# Fitting a helical minibinder to a Nocardioides DUF4232 protein

The site on this target, a DUF4232 domain-containing protein from an unclassified Nocardioides, posed a mixed chemical problem. Its glycine-rich strands and loops offered mostly backbone, interspersed with aromatic rings and charges of both signs. All structures and binding effects here were computed, and only experiments could confirm them.

Target sequence: MRTESSASSSDPAADPVTPKCANTDLKAGYRPTEAGAGSRFGEITLTNVSDHACSLGGFGGLSYVGGGDGTQVGAPARREGSWRRIIMKPGQVAVSAVAESTAQNYPASDCKPTKVDGFRVYVPDSYDSQFVRHETTGCADKNVSLLSHRAFH

Starting 69-residue minibinder: DYREYPQSDQDNIDDFLNYMEQNPDELEAYLEDFEADAGGGFASPSQQKLYRRMLRLHRRILRARLAAQ

This is the structural model for those sequences.
Amino acid sequence: MRTESSASSSDPAADPVTPKCANTDLKAGYRPTEAGAGSRFGEITLTNVSDHACSLGGFGGLSYVGGGDGTQVGAPARREGSWRRIIMKPGQVAVSAVAESTAQNYPASDCKPTKVDGFRVYVPDSYDSQFVRHETTGCADKNVSLLSHRAFH
Amino acid sequence: DYREYPQSDQDNIDDFLNYMEQNPDELEAYLEDFEADAGGGFASPSQQKLYRRMLRLHRRILRARLAAQ
Repeated sequence: MRTESSASSSDPAADPVTPKCANTDLKAGYRPTEAGAGSRFGEITLTNVSDHACSLGGFGGLSYVGGGDGTQVGAPARREGSWRRIIMKPGQVAVSAVAESTAQNYPASDCKPTKVDGFRVYVPDSYDSQFVRHETTGCADKNVSLLSHRAFH
Repeated sequence: DYREYPQSDQDNIDDFLNYMEQNPDELEAYLEDFEADAGGGFASPSQQKLYRRMLRLHRRILRARLAAQ
């Protein structure tokens, strides 16, 4: 019992050679936080579902997808703020704040309103993505930017 | 049932690079992040391959922009 105590100095979060999280180490999700007039706020979550620590840093990529086949709808999320690398212990959750403007804020001729199935989340440092179900209406016109996000923390 | 995304590793890389080609500011941000983080964590062989592919794409985009002037 005492050999497993938190008095141990071997904390995996302090290891500078901790490998970066792979897509398979992480599970993406979404949770709402609040809504306002013309906007919806929430968080993309990444949970370390592996049995080892891994490091995570950055924004990844975020976009709406639709069509039942992952076709991108509109512009990807704009980045807001800066990032730093964090260490994720098994079971730990990192969050990325997301703001969504309502497609109805824009004339239909500019927006080209289009059904969205959910988010495509590119994990930081990876070309792999995960789908997160999130039914809404987006804008197919890429000149209309509905999404912004902050780095995972 | 519902097929959400390509499942082969090559298809995923191609989709990612197409996304980045359509979003060059995002590509530049990814490259800056990867380069700034070179000493901050362990990069796998697949992550290093991705970095080299992103660099090649970025050079192609810059070359195309210069030719369009």

Each mutant was compared with its parent, the best design up to that point.

## The edge near target Lys20

The binder bearing Gly41 to Ala was predicted to stick less well than the parent, which was kept. This loop glycine had no steady target contact, and the mutant could not be placed reliably. The loop may have needed glycine's flexibility.

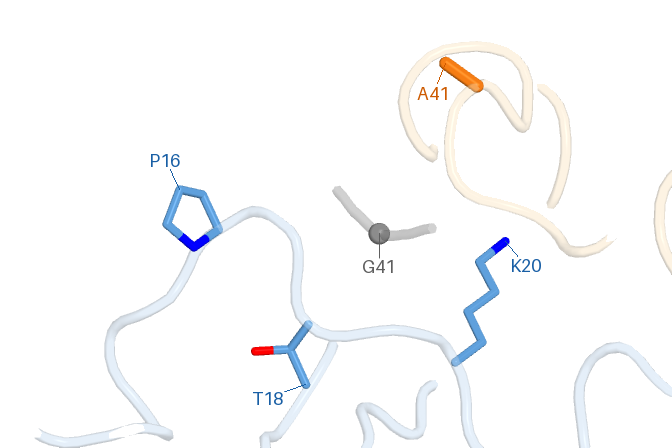
Gly41 to Ala on the parent's pose, with the old residue gray, the new orange, and target Pro16, Thr18 and Lys20 blue. These views use one predicted model apiece and draw its polar contacts as dashes; the text goes by what most predictions agree on, which may be fewer bonds.

With Gln47 to Asn, the modelled complex seemed more loosely bound, and the mutation was dropped. Gln47, in helix 3, had only grazed target Asp125, too little to explain the loss, and the mutant's placement was uncertain.

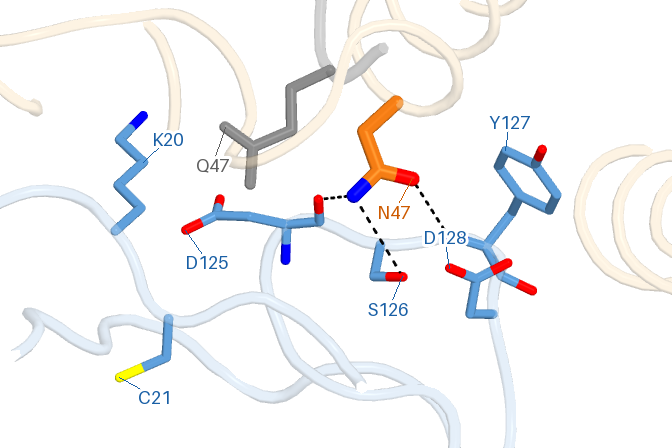
Gln47 to Asn near target Lys20, Asp125 and Tyr127.

## The helical face and the N-terminal loop

Per the model, binding after Asn12 to Arg, Glu26 to Phe, Ala29 to Glu and Asp33 to Ser moved upward, and this mutant became the parent. The pose shifted. In helix 1, position 12 traded contact with target Tyr127 for a salt bridge to Asp128. In helix 2, Phe26 lay against target Gly60, Arg79 and Tyr122, while Glu29 took over the Arg79 salt bridge from binder Glu26 and Asp33, and the hydrogen bond to target Trp83 from Asp33. Ser33 hydrogen-bonded to target Lys20 and Asp125. Covering flat backbone with a ring while keeping the arginine paired plausibly helped, but no single mutation could be credited.

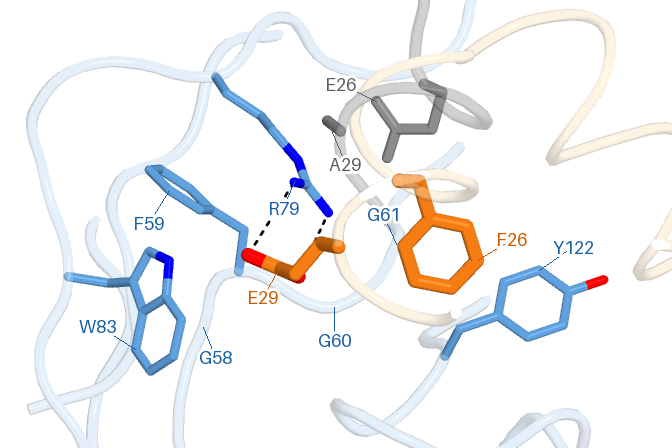
Glu26 to Phe and Ala29 to Glu beside target Gly60, Arg79, Trp83 and Tyr122.

When it came to Arg3 to Phe, predicted binding stayed about where it was, so the parent stood. The loop arginine had no steady partner, whereas the ring reached target Gly70, Arg120 and Phe131. Binder Tyr5 lost its contact with Gly70, perhaps offsetting the gain.

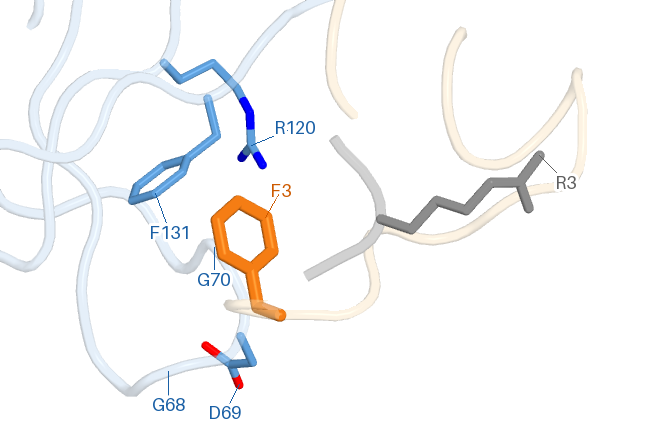
Arg3 to Phe near target Gly70, Arg120 and Phe131, with the parent laid onto the new pose.

The binder bearing Phe16 to Tyr and Tyr19 to Ile was predicted to hold the target less well and was set aside, its pose unresolved. Both parent rings had met target Tyr122 from helix 1, and Tyr19 also touched target Gly61 and Pro76. Either the added hydroxyl or the lost ring could have been responsible.

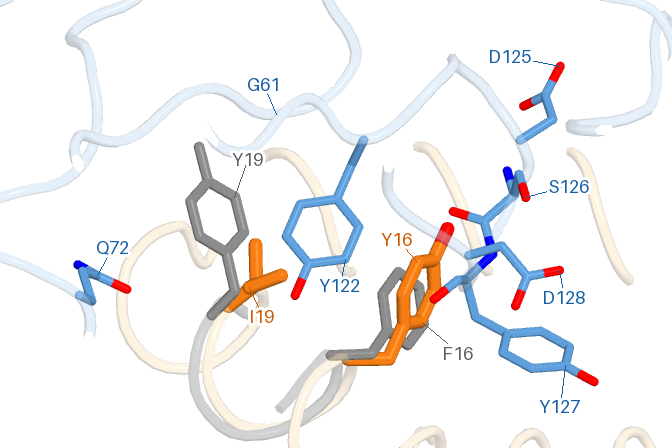
Phe16 to Tyr and Tyr19 to Ile on the parent's pose, near target Gly61, Tyr122 and Tyr127.

With Arg12 to Leu, the computed complex seemed about as tightly bound, and Arg12 stayed. Leucine gave up the salt bridge to target Asp128 and leaned on Tyr127, suggesting that nonpolar contact could substitute for the charge pair.

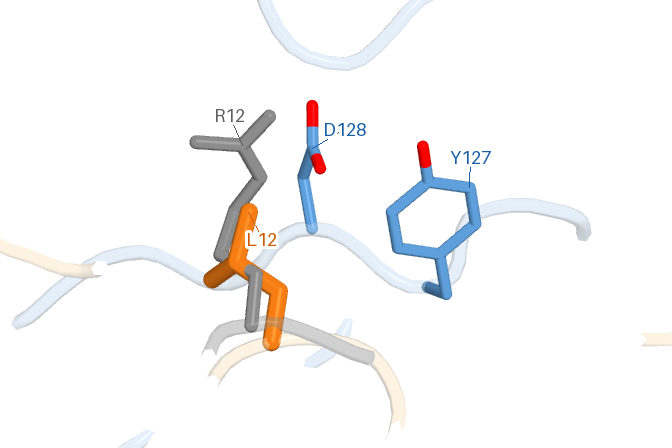
Arg12 to Leu beside target Tyr127 and Asp128.

Per the model, binding after Tyr2 to Gln moved neither up nor down, and Tyr2 was retained. Neither side chain made steady target contact from this loop position.

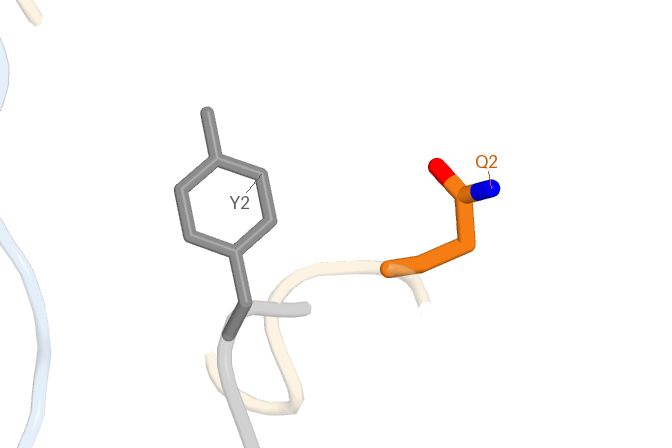
Tyr2 to Gln, with the parent laid onto the new pose and no target residue close enough to draw.

As for Asp15 to Trp and Phe34 to Asp, predicted binding got worse, and both were discarded. Asp15 had only brushed target Arg120 and Tyr122, and Phe34 had no steady target contact. No reliable pose emerged. Tryptophan may have crowded the interface, or aspartate may have destabilized helix 2.

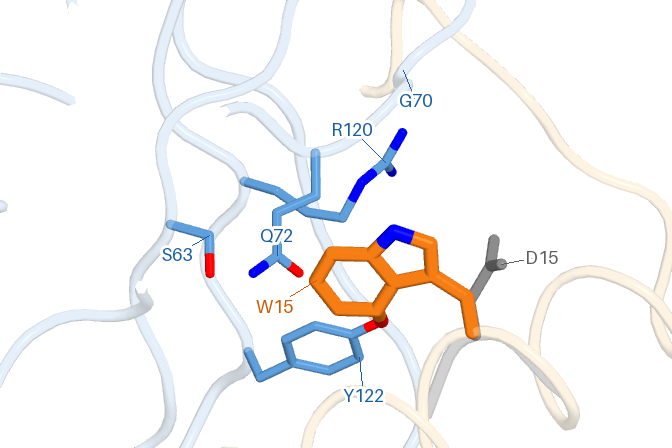
Asp15 to Trp near target Gln72, Arg120 and Tyr122.

The binder bearing Glu29 to Arg and Ser33 to Asn was predicted to stick far less well, leaving the parent in place. Its pose was uncertain, but the charge reversal probably set arginine against target Arg79, Glu29's former partner. The larger Asn33 may also have disturbed serine's hydrogen bonds to target Lys20 and Asp125.

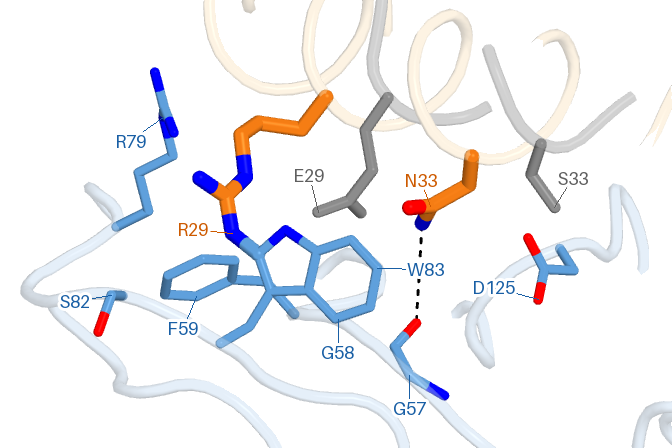
Glu29 to Arg and Ser33 to Asn near target Arg79, Trp83 and Asp125.

With Arg12 to Asn, Asp15 to Tyr, Tyr19 to Lys and Asp37 to Glu, the modelled complex seemed far more loosely bound, and none was kept. The mutations put at risk the salt bridges to target Asp128 and Lys20 and removed the ring beside target Pro76. Without a dependable pose or single mutants, their effects could not be separated.

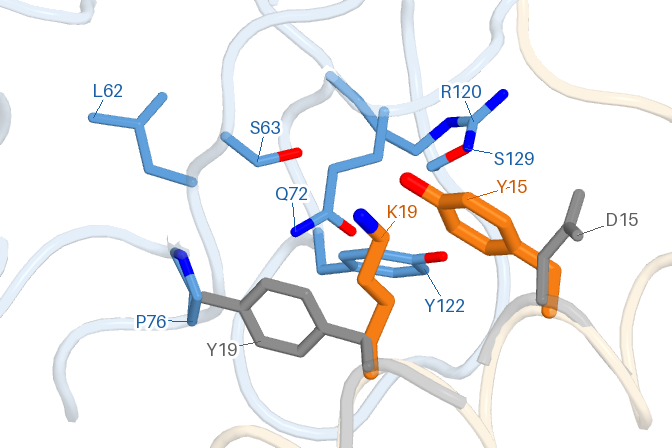
Tyr19 to Lys and Asp15 to Tyr on the parent's pose, near target Pro76, Arg120 and Tyr122.

## The target's strands and the rim around Pro76

Per the model, binding after Tyr5 to Gln moved downward, so Tyr5 stayed. Its ring had rested on target Asp69, Gly70 and Phe131, and the mutant could not be positioned with confidence. In this parent, the ring may have been the N-terminal loop's main anchor.

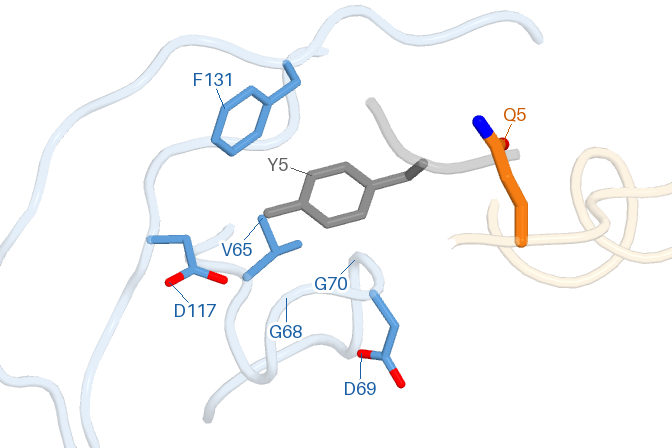
Tyr5 to Gln on the parent's pose, near target Asp69, Gly70 and Phe131.

When it came to Tyr19 to Phe, predicted binding got better, giving a new parent. The ring kept its contacts with target Gly61, Pro76 and Tyr122, and now lay against target Leu62 instead of hydrogen-bonding to its backbone. Binder Asn23 gained contact with target Pro76, and binder Asp25 with target Arg79. Removing the hydroxyl may have let the ring seat more closely.

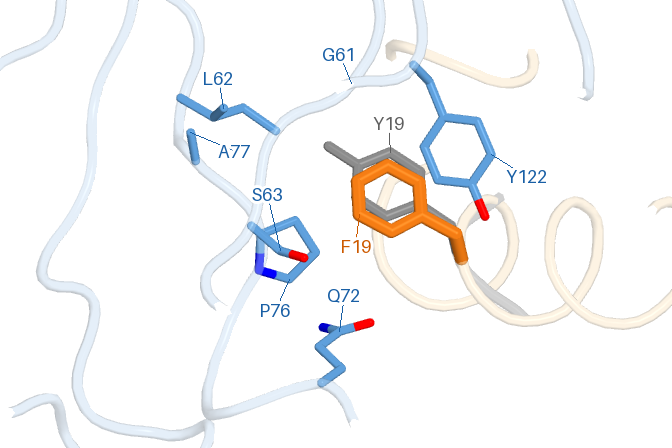
Tyr19 to Phe among target Gly61, Leu62, Pro76 and Tyr122.

The binder bearing Tyr2 to Gln, Phe19 to Asn, Gln22 to Leu and Phe26 to Asp was predicted to stick far less well and was dropped, with no trustworthy pose. Polar groups replaced both rings over target Gly61 and Tyr122, a likely cost. Leucine also could not reproduce Gln22's hydrogen bonds to target Gln72 and Lys142, and Tyr2 by now had contacts to lose at target Gly68, Gly70 and Phe131.

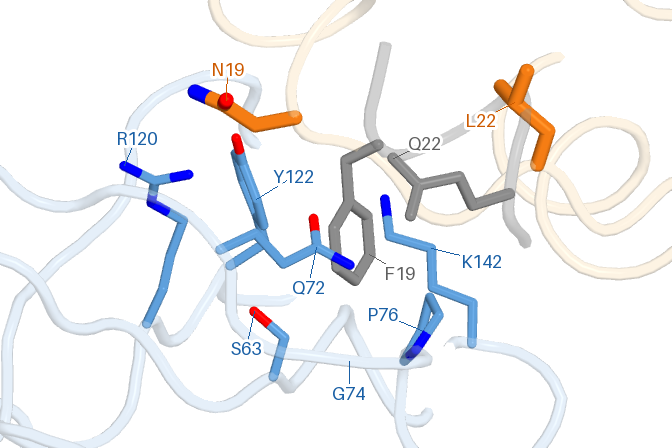
Phe19 to Asn and Gln22 to Leu on the parent's pose, near target Gln72, Pro76, Tyr122 and Lys142.

With Asn23 to Asp, the computed complex seemed more tightly bound, and the mutation was carried forward. Both residues touched target Pro76 from the loop between helices 1 and 2, so the contacts did not explain the gain.

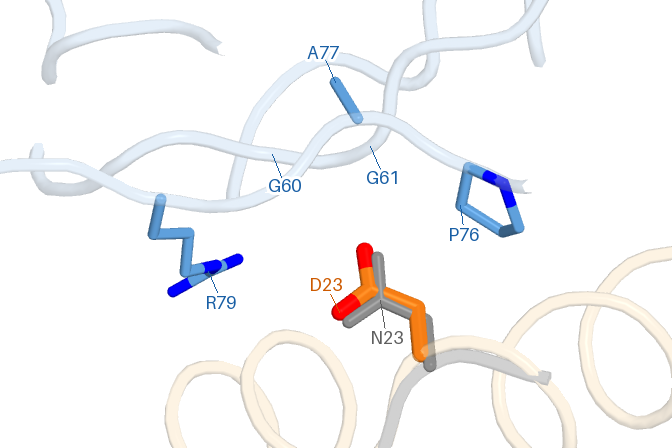
Asn23 to Asp near target Pro76, Ala77 and Arg79.

Per the model, binding after Arg3 to Phe and Tyr5 to Asn moved upward, and both were adopted. Position 3, previously unengaged, met target Gly70, Arg120, Gln130 and Phe131, while position 5 let go of Arg120. Binder Tyr2 gained hydrogen bonds to target Asp117 and the Gly66 backbone, and binder Leu50 reached target Tyr127. Since Phe3 alone had been neutral, rings at 3 and 5 may have competed for space, although the parent had also changed in between.

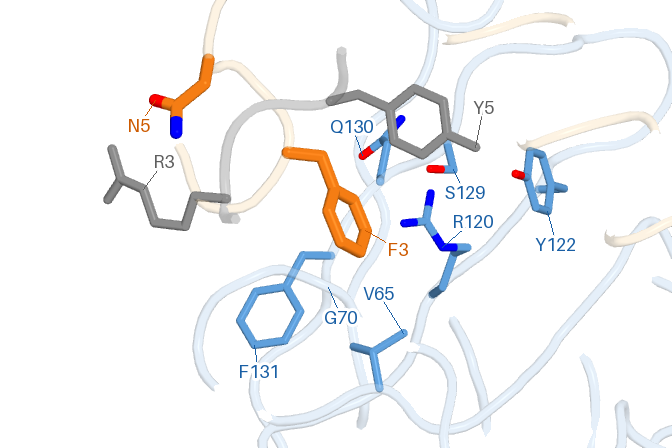
Arg3 to Phe and Tyr5 to Asn beside target Gly70, Arg120, Gln130 and Phe131.

As for Gln22 to Phe and Glu32 to Gln, predicted binding got far worse, and the parent was kept. Phe22 touched target Pro76 and Lys142 but lacked glutamine's hydrogen bonds to Gln72 and Lys142. Binder Asp9 lost its hydrogen bond to target Tyr127, and binder Glu29 its contacts with target Gly58 and Gly60. Position 32 had no steady contact in either form, which pointed toward position 22 without isolating it.

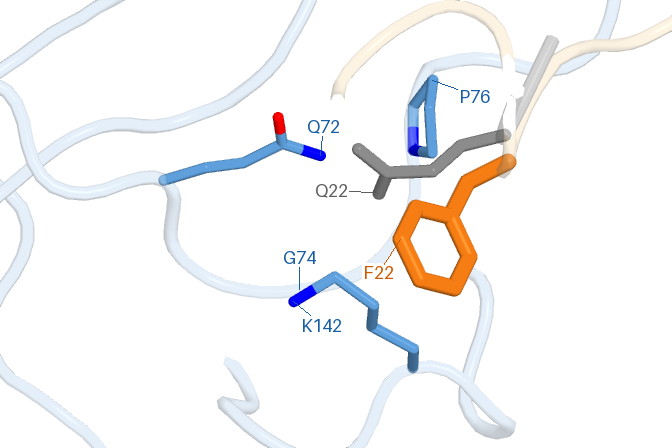
Gln22 to Phe near target Gln72, Pro76 and Lys142.

## The whole interface

The best design combined Phe3, Asn5, Arg12, Phe19, Asp23, Phe26, Glu29 and Ser33. It was predicted to bind far better than the start, with a confidently modelled interface.

Final sequence: DYFENPQSDQDRIDDFLNFMEQDPDFLEEYLESFEADAGGGFASPSQQKLYRRMLRLHRRILRARLAAQ

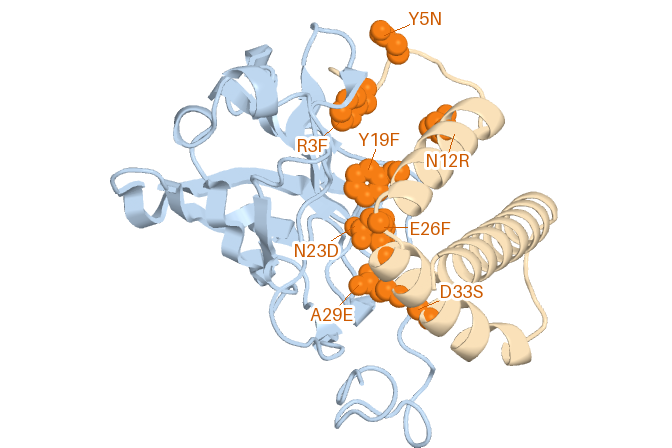
The final complex, with the target pale blue, the binder pale orange and side chains that differ from the start as orange spheres.

The predictions favored an aromatic centre, with binder Phe16, Phe19 and Phe26 gathered around target Tyr122 and reaching target Tyr127, Pro76, Gly60 and Gly61. They also favored an aromatic anchor near target Phe131, finally supplied by binder Tyr2 and Phe3.

Around these rings, the favored design used matched polar groups: Gln22 for target Gln72 and Lys142, acidic Glu29 for target Arg79, small Ser33 for target Lys20 and Asp125, and Asp37 for that same lysine. Binder position 23 did better with aspartate than asparagine, while position 12 accepted arginine or leucine.

The predictions argued against alanine at binder position 41 and asparagine at 47. On the less direct evidence of combined mutations, they also disfavored lysine or asparagine at 19, aspartate at 26, a positive charge at 29 and nonpolar side chains at 22.